# Designing a minibinder for a PemK/MazF family toxin

A tryptophan sits in a loop of our target, with a phenylalanine beside it and several lysines just before it. What should a binder offer a surface that is both aromatic and positively charged? The target is a type II toxin-antitoxin system PemK/MazF family toxin from Actinomycetes, and the binder is a helical protein of 77 residues. Every structure and binding outcome here comes from computational prediction, not measurement.

Target: MTEIRPWQVWKVWFPYREDPTQGKYRRVIIKEVQSNDCVVIYVTSKIKKNWFPDFVLLKDWGDEGFECASAARCRRLLKIPKTALRDYQGELSPYDRLELQMRYQL

Starting binder: NIPDELVEKGKKMSPEELLDEKDSSMEFLRKKGKYSGEEIFMVADRILDIAFEKSSSKEQLIIISAMDEVEDEMDNQ

This is the structural model for those sequences.
């Protein structure tokens, strides 16, 4: 079993509020592991425009467990229960990790 | 850049109220006709950022869904 550690990429199931039998998988980046929760970085595949100042394209997304080109929204830290983390997908490359740490002090 | 008055107003609003404020602000700015798409989406993003900072874990689903919608709409501009 993979222990949850910072900079790993995990798949999370987010049920829709209006129909919890339906939902959406999202991939997230682990920032911090707490007793019952993780703080995770919001990730988006909507990358055609990067008007937001906290937007960082993930250069090595294909080696990190993402299905498509993706970007981190570095000001968007979610608090997710550990039980909502479904599947380990990978971990950020040294390059992408350094970009987030240096540019946004993550 | 997002005006400071929006931040101060947002500090007194619930996450649900901020979602309504996002929609109202975008509509208002569009009606004025003098703001770029980038400016309008930056305002929406900042309102969502404030709502996100105030949300409980129960409220995160609403905020995440709204973030996804804004980003999808922006990507299609």
């Amino acid at each position: 079993m993979t222990e949850i550690r910072p900079w790993q990429v995990w798949k999370v199931w987010f049920p829709y509020r209006e129909d919890p039998t339906q939902g959406k998988y999202r991939r997230v980046i682990i920032k911090e592991v707490q007793s019952n929760d993780c703080v995770v970085i919001y990730v988006t595949s909507k990358i055609k425009k990067n008007w937001f100042p906290d937007f960082v394209l993930l250069k090595d997304w294909g080696d990190e467990g993402f299905e498509c080109a993706s970007a981190a929204r570095c000001r968007r830290l979610l608090k997710i229960p550990k039980t909502a983390l479904r599947d380990y997908q990978g971990e950020l490359s040294p390059y992408d990790r350094l970009e987030l740490q240096m540019r946004y002090q993550l | 850049n997002i005006p400071d008055e929006l931040v101060e107003k947002g500090k007194k609003m619930s996450p649900e109220e901020l979602l309504d404020e996002k929609d109202s602000s975008m509509e208002f700015l569009r009606k004025k006709g003098k703001y770029s798409g980038e400016e309008i989406f930056m305002v929406a993003d900042r309102i969502l950022d404030i709502a996100f900072e105030k949300s409980s874990s129960k409220e995160q689903l609403i905020i995440i869904s709204a973030m996804d919608e804004v980003e999808d709409e922006m990507d299609n501009q």

Each candidate modifies the baseline, our best design so far, which initially meets the target through helices 3 and 4.

## 1. Asp45Val and Leu48Trp

What happens when helix 3 takes Asp45Val and Leu48Trp?

Result: Computed binding goes down sharply. Binder Asp45 had salt bridges to target Arg73 and Arg76, while Leu48 only grazed the latter. The candidate cannot be placed reliably, so no new contacts explain the drop.

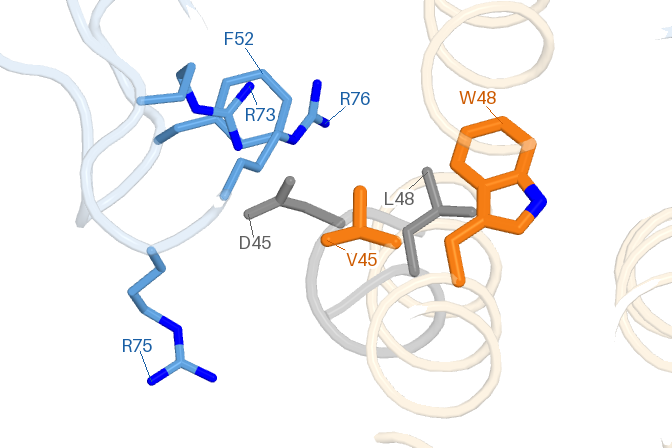
Asp45Val and Leu48Trp near target Phe52, Arg73 and Arg76, with old side chains gray, new ones orange and target residues blue. The close-ups each come from a single predicted structure, whose polar contacts are dashed; a bond that most other predictions lack is treated as absent in the text.

## 2. Glu38Gln

Does removing a charge from helix 3 with Glu38Gln matter?

Result: Predicted binding hardly moves. Either side chain rests against target Trp51, a contact that apparently needs no charge.

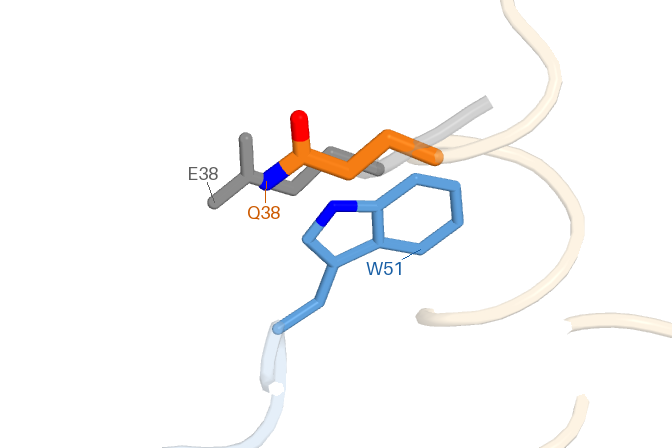
Glu38Gln beside target Trp51.

## 3. Glu38Lys, Phe41Ala and Asp68Glu

What about combining Glu38Lys and Phe41Ala with Asp68Glu in helix 4?

Result: The modelled interaction stays about as strong. Binder positions 38 and 41 still touch target Trp51. Position 68 trades salt bridges with target Lys24 and Arg26 for hydrogen bonds to Tyr42 and Thr44. Gains and losses may cancel.

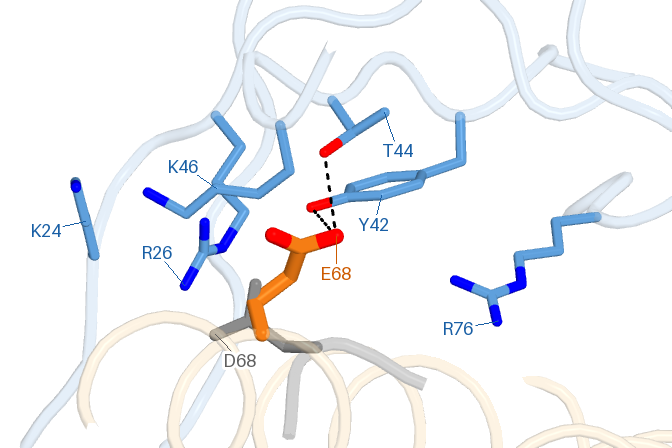
Asp68Glu among target Lys24, Arg26, Tyr42 and Thr44.

## 4. Ile64Met and Glu71Met

How does helix 4 take two methionines, Ile64Met and Glu71Met?

Result: Expected affinity is essentially unchanged. Binder position 64 stays against target Phe14 and Tyr42. Position 71 gives up its hydrogen bonds and its salt bridge to target Arg73 but reaches Phe55, perhaps an even exchange.

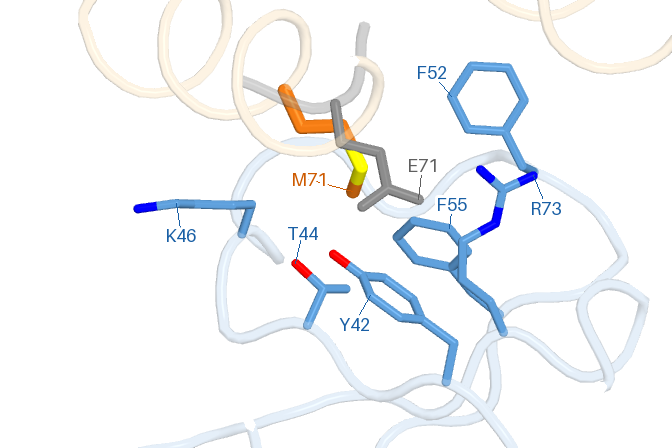
Glu71Met near target Tyr42, Thr44, Phe55 and Arg73.

## 5. Asp45Asn

What if Asp45Asn turns an acid in helix 3 into an amide?

Result: Computed binding goes up, and this becomes the baseline. Binder Asn45 still lies against target Phe52, without the salt bridges to Arg73 and Arg76. It also no longer holds a negative charge near target Asp54, and that relief may outweigh the lost bridges. Meanwhile, binder helix 2 gains contacts with target Arg17.

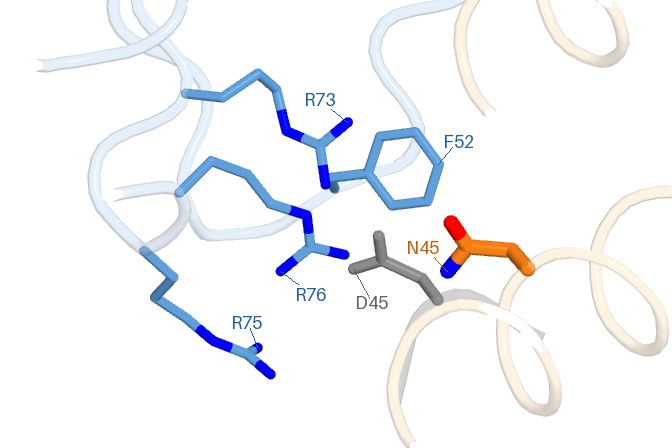
Asp45Asn near target Phe52, Arg73, Arg75 and Arg76.

## 6. Leu19Met

How does Leu19Met affect helix 2?

Result: The substitution is computed to be unfavorable. Binder Met19 still touches target Arg17, but a backbone hydrogen bond to it disappears. Branched leucine may fit here better than flexible methionine.

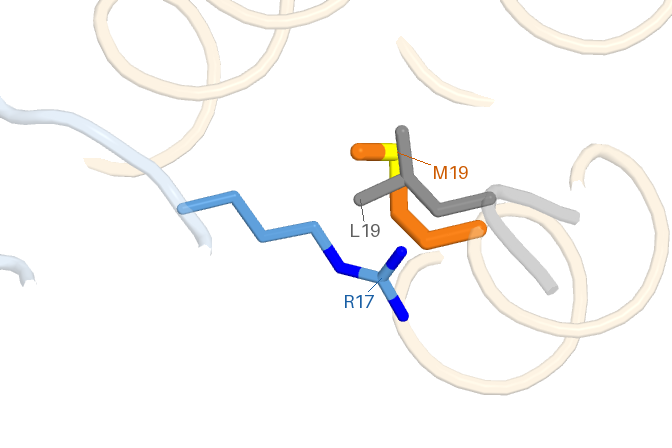
Leu19Met beside target Arg17.

## 7. Asn45Asp, Ile64Val and Asp75Gln

Where do we land with the reversal Asn45Asp, plus Ile64Val and Asp75Gln in helix 4?

Result: The modelled interaction gets weaker. Binder Asp45 recovers its salt bridges, and Gln75 adds hydrogen bonds to the target backbone. The smaller Val64, however, loses target Tyr42, Arg76 and Leu78, keeping only Phe14. Lost packing or the restored charge could be responsible.

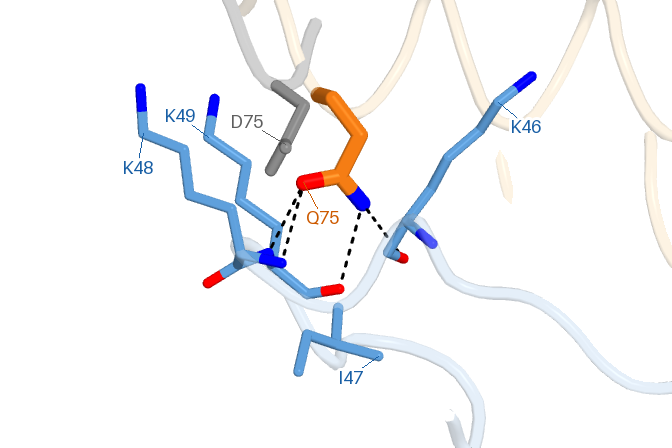
Asp75Gln along target Lys46, Ile47, Lys48 and Lys49.

## 8. Met67Glu and Asp68Glu

What do neighboring glutamates, Met67Glu and Asp68Glu, do in helix 4?

Result: The pair is expected to enhance affinity, and both join the baseline. Binder Met67 simply leaned on target Arg76, whereas Glu67 forms salt bridges with both Arg73 and Arg76. The longer acid at 68 makes hydrogen bonds to target Tyr42 and Thr44. Both plausibly suit this basic, polar patch, though neither is tested alone.

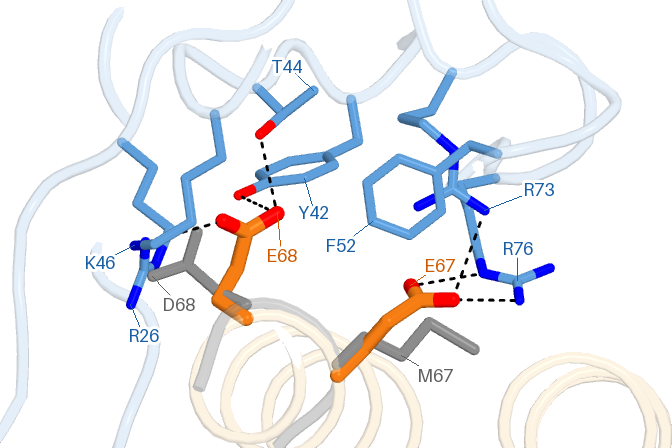
Met67Glu and Asp68Glu with target Tyr42, Thr44, Arg73 and Arg76.

## 9. Leu19Tyr, Phe41Met and Met42Leu

What comes of reshaping helices 2 and 3 with Leu19Tyr, Phe41Met and Met42Leu?

Result: By the model, this candidate is less likely to bind. Binder Met41 and Leu42 both meet target Trp51, but position 41 loses target Phe52. Binder Tyr19 stays on target Arg17, while the binder's Asp20 and Asp23 lose their salt bridges to it. Either loss could contribute.

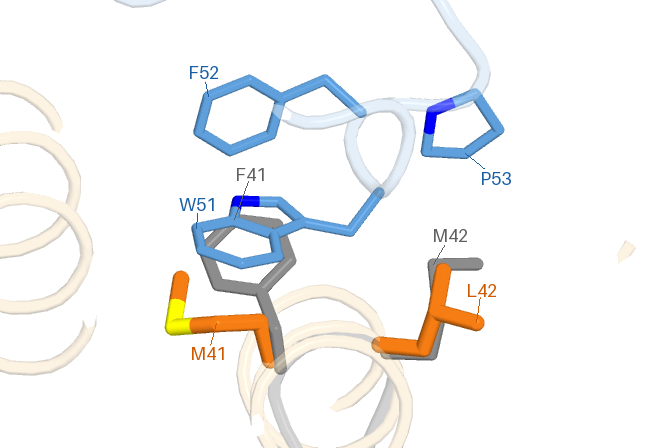
Phe41Met and Met42Leu beside target Trp51, Phe52 and Pro53.

## 10. Leu19Met, Glu38Lys and Ser65Thr

What if Leu19Met, Glu38Lys and Ser65Thr alter three helices at once?

Result: Computed binding goes down steeply, and the binder sits differently. Its residue 19 moves from target Arg17 to Leu98, and residue 38 from target Trp51 to Gln89 and Gly90. Binder Thr65 lacks serine's hydrogen bond to the backbone of target Pro15. The contacts do not reveal which substitution causes the move.

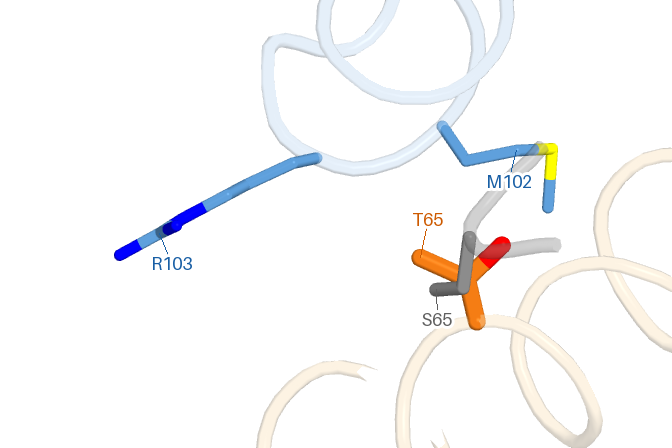
Ser65Thr near target Met102 and Arg103, with the baseline binder overlaid on the candidate's pose.

## 11. Phe41Ala and Glu68Gly

How does the binder respond to smaller residues, Phe41Ala and Glu68Gly?

Result: The modelled interaction gets much weaker. Binder Ala41 lets go of target Trp51 and Phe52. Glycine at 68 forfeits the hydrogen bonds to target Tyr42 and Thr44 and the salt bridge to Lys46, and may loosen the helix. Candidate 3 tolerates Ala41, which casts suspicion on glycine, although the background differs.

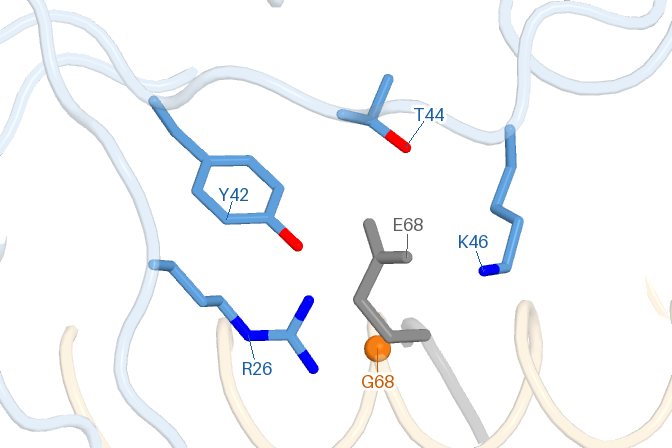
Glu68Gly near target Arg26, Tyr42, Thr44 and Lys46.

## 12. Phe52Ile, Ile64Val and Ala66Arg

What follows from Phe52Ile in the binder's helix 3, together with Ile64Val and Ala66Arg?

Result: The set is computed to be strongly unfavorable, and no dependable placement emerges. Binder Phe52 and Ile64 both lay against target Arg76 and Leu78, while Ala66 only brushed target Arg17. Shrinking two hydrophobic side chains may undermine that packing, but the new arginine could also matter.

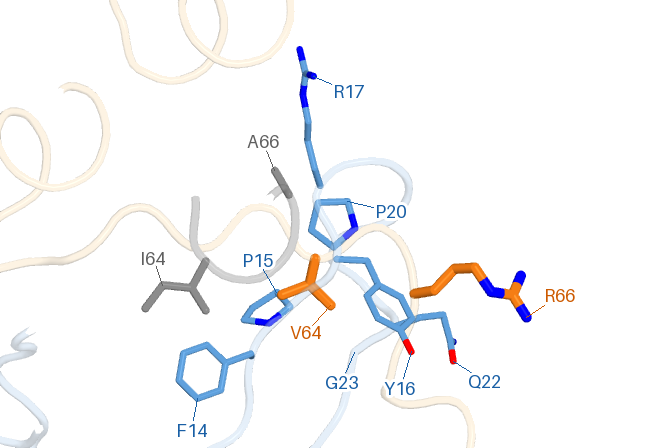
Ile64Val and Ala66Arg near target Phe14, Pro15 and Arg17, with the candidate overlaid on the baseline's pose.

## 13. Asp72Glu

Does one extra methylene in helix 4, from Asp72Glu, make a difference?

Result: This candidate is more likely to bind, by the model, and becomes the baseline. Binder Glu72 rests against target Lys46, where aspartate made a salt bridge. Other contacts are lost too, so the gain has no evident explanation.

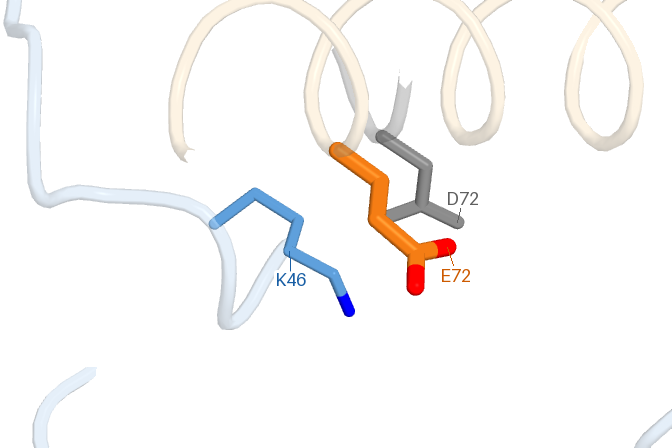
Asp72Glu beside target Lys46.

## 14. Glu38Lys, Ile64Met and Glu71Leu

What should we expect of Glu38Lys, Ile64Met and Glu71Leu?

Result: The modelled interaction gets stronger, and all three carry forward. Binder Lys38 stays on target Trp51, and Met64 adds target Leu78 to its neighbors. Binder Leu71 gives up a hydrogen bond to target Thr44 and a salt bridge to Arg73, settling among target Thr44, Lys46, Phe52 and Phe55. Unlike in candidate 4, binder Glu67 already pairs with that arginine, which may free position 71 for hydrophobic packing. No substitution is isolated here, however.

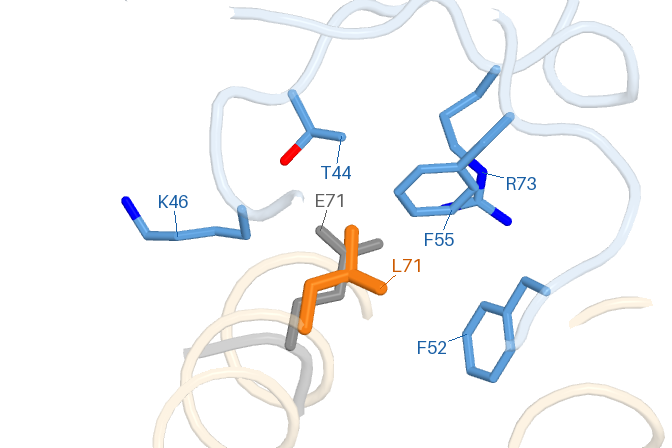
Glu71Leu among target Thr44, Lys46, Phe52, Phe55 and Arg73.

## 15. Leu19Met, Met74Leu and Asp75Asn

How does Leu19Met fare alongside Met74Leu and Asp75Asn, at the end of helix 4?

Result: Together they are expected to reduce affinity greatly. Binder Met19 stays on target Arg17, but Leu74 loses target Lys49 and Phe52, keeping only Trp51. Binder Asn75 lacks aspartate's hydrogen bonds to the backbone of target Ile47, Lys48 and Lys49. The helix seems to lose its hold on this loop.

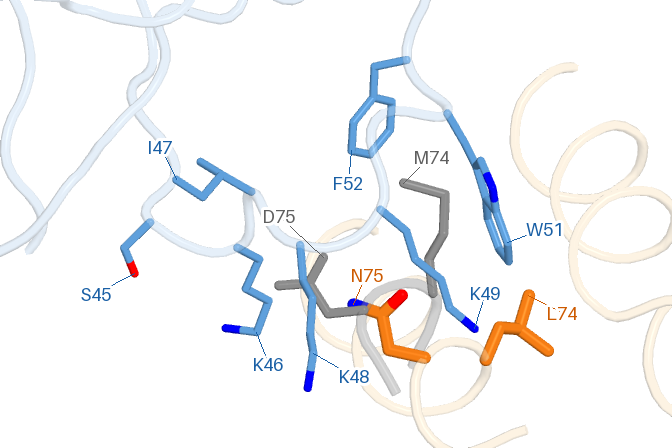
Met74Leu and Asp75Asn near target Ile47, Lys48, Lys49, Trp51 and Phe52.

## 16. Asn45Tyr, Glu67Asp and Glu68Ile

What is the effect of Asn45Tyr, Glu67Asp and Glu68Ile?

Result: Computed binding goes down. Binder Tyr45 extends to target Pro53 and Asp54, and the shorter acid at 67 keeps its salt bridges. Binder Ile68, however, cannot make glutamate's polar bonds to target Arg26, Tyr42 and Thr44, and helix 2 loses contacts with target Arg17. These losses may outweigh the added packing.

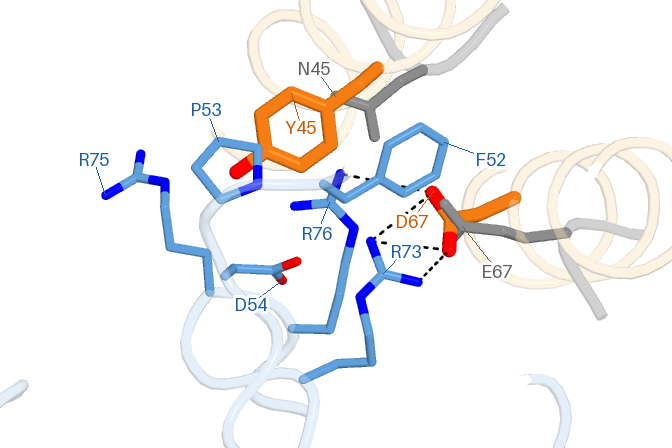
Asn45Tyr and Glu67Asp near target Pro53, Asp54, Arg73 and Arg76.

## 17. Asp75Asn

What does Asp75Asn do by itself?

Result: Predicted binding is about level, and the baseline stands. Binder Asn75 keeps hydrogen bonds to the backbone of target Ile47 and Lys48, though not Lys49. Candidate 15's drop therefore probably involves its other substitutions or their combination with this one.

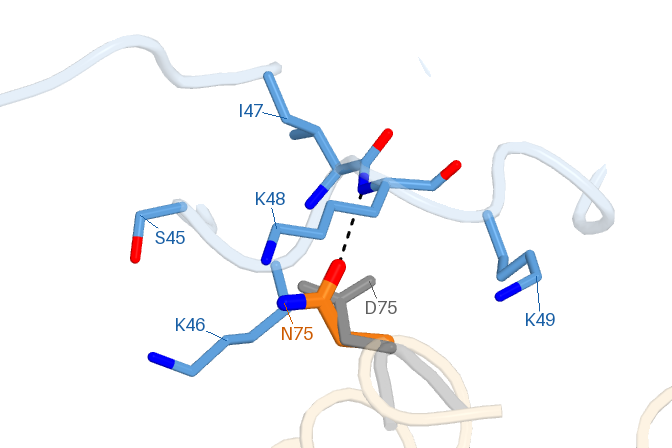
Asp75Asn along target Lys46, Ile47, Lys48 and Lys49.

## What does this target want?

The best design is candidate 14, with predicted binding far above the start. It carries Glu38Lys, Asp45Asn, Ile64Met, Met67Glu, Asp68Glu, Glu71Leu and Asp72Glu.

Final binder: NIPDELVEKGKKMSPEELLDEKDSSMEFLRKKGKYSGKEIFMVANRILDIAFEKSSSKEQLIIMSAEEEVLEEMDNQ

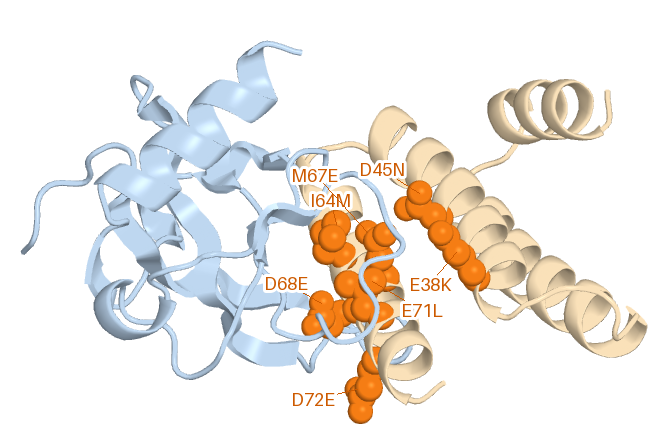
The final complex, with the target pale blue, the binder pale orange and side chains that differ from the start as orange spheres.

The predictions favor substantial hydrophobic side chains on two patches. Binder Phe41, Met42, Leu71 and Met74 cover the region around target Trp51, Phe52 and Phe55. Binder Phe52, Leu61 and Met64 cover the region around target Phe14 and Leu78.

They also favor well-placed acids: binder Asp49 and Glu67 at target Arg73, Arg75 and Arg76, and binder Glu68 at target Arg26, Tyr42 and Thr44. The binder's Leu19 and nearby acids hold target Arg17. Single substitutions support asparagine over aspartate at binder position 45, glutamate over aspartate at 72, and leucine over methionine at 19. Position 38 tolerates different charges, and position 75 bonds to the target backbone as either aspartate or asparagine.

The predictions disfavor valine at 64, glycine or isoleucine at 68, leucine at 74, and Asp45Val with Leu48Trp. These warnings are less certain, because each comes from candidates with several substitutions.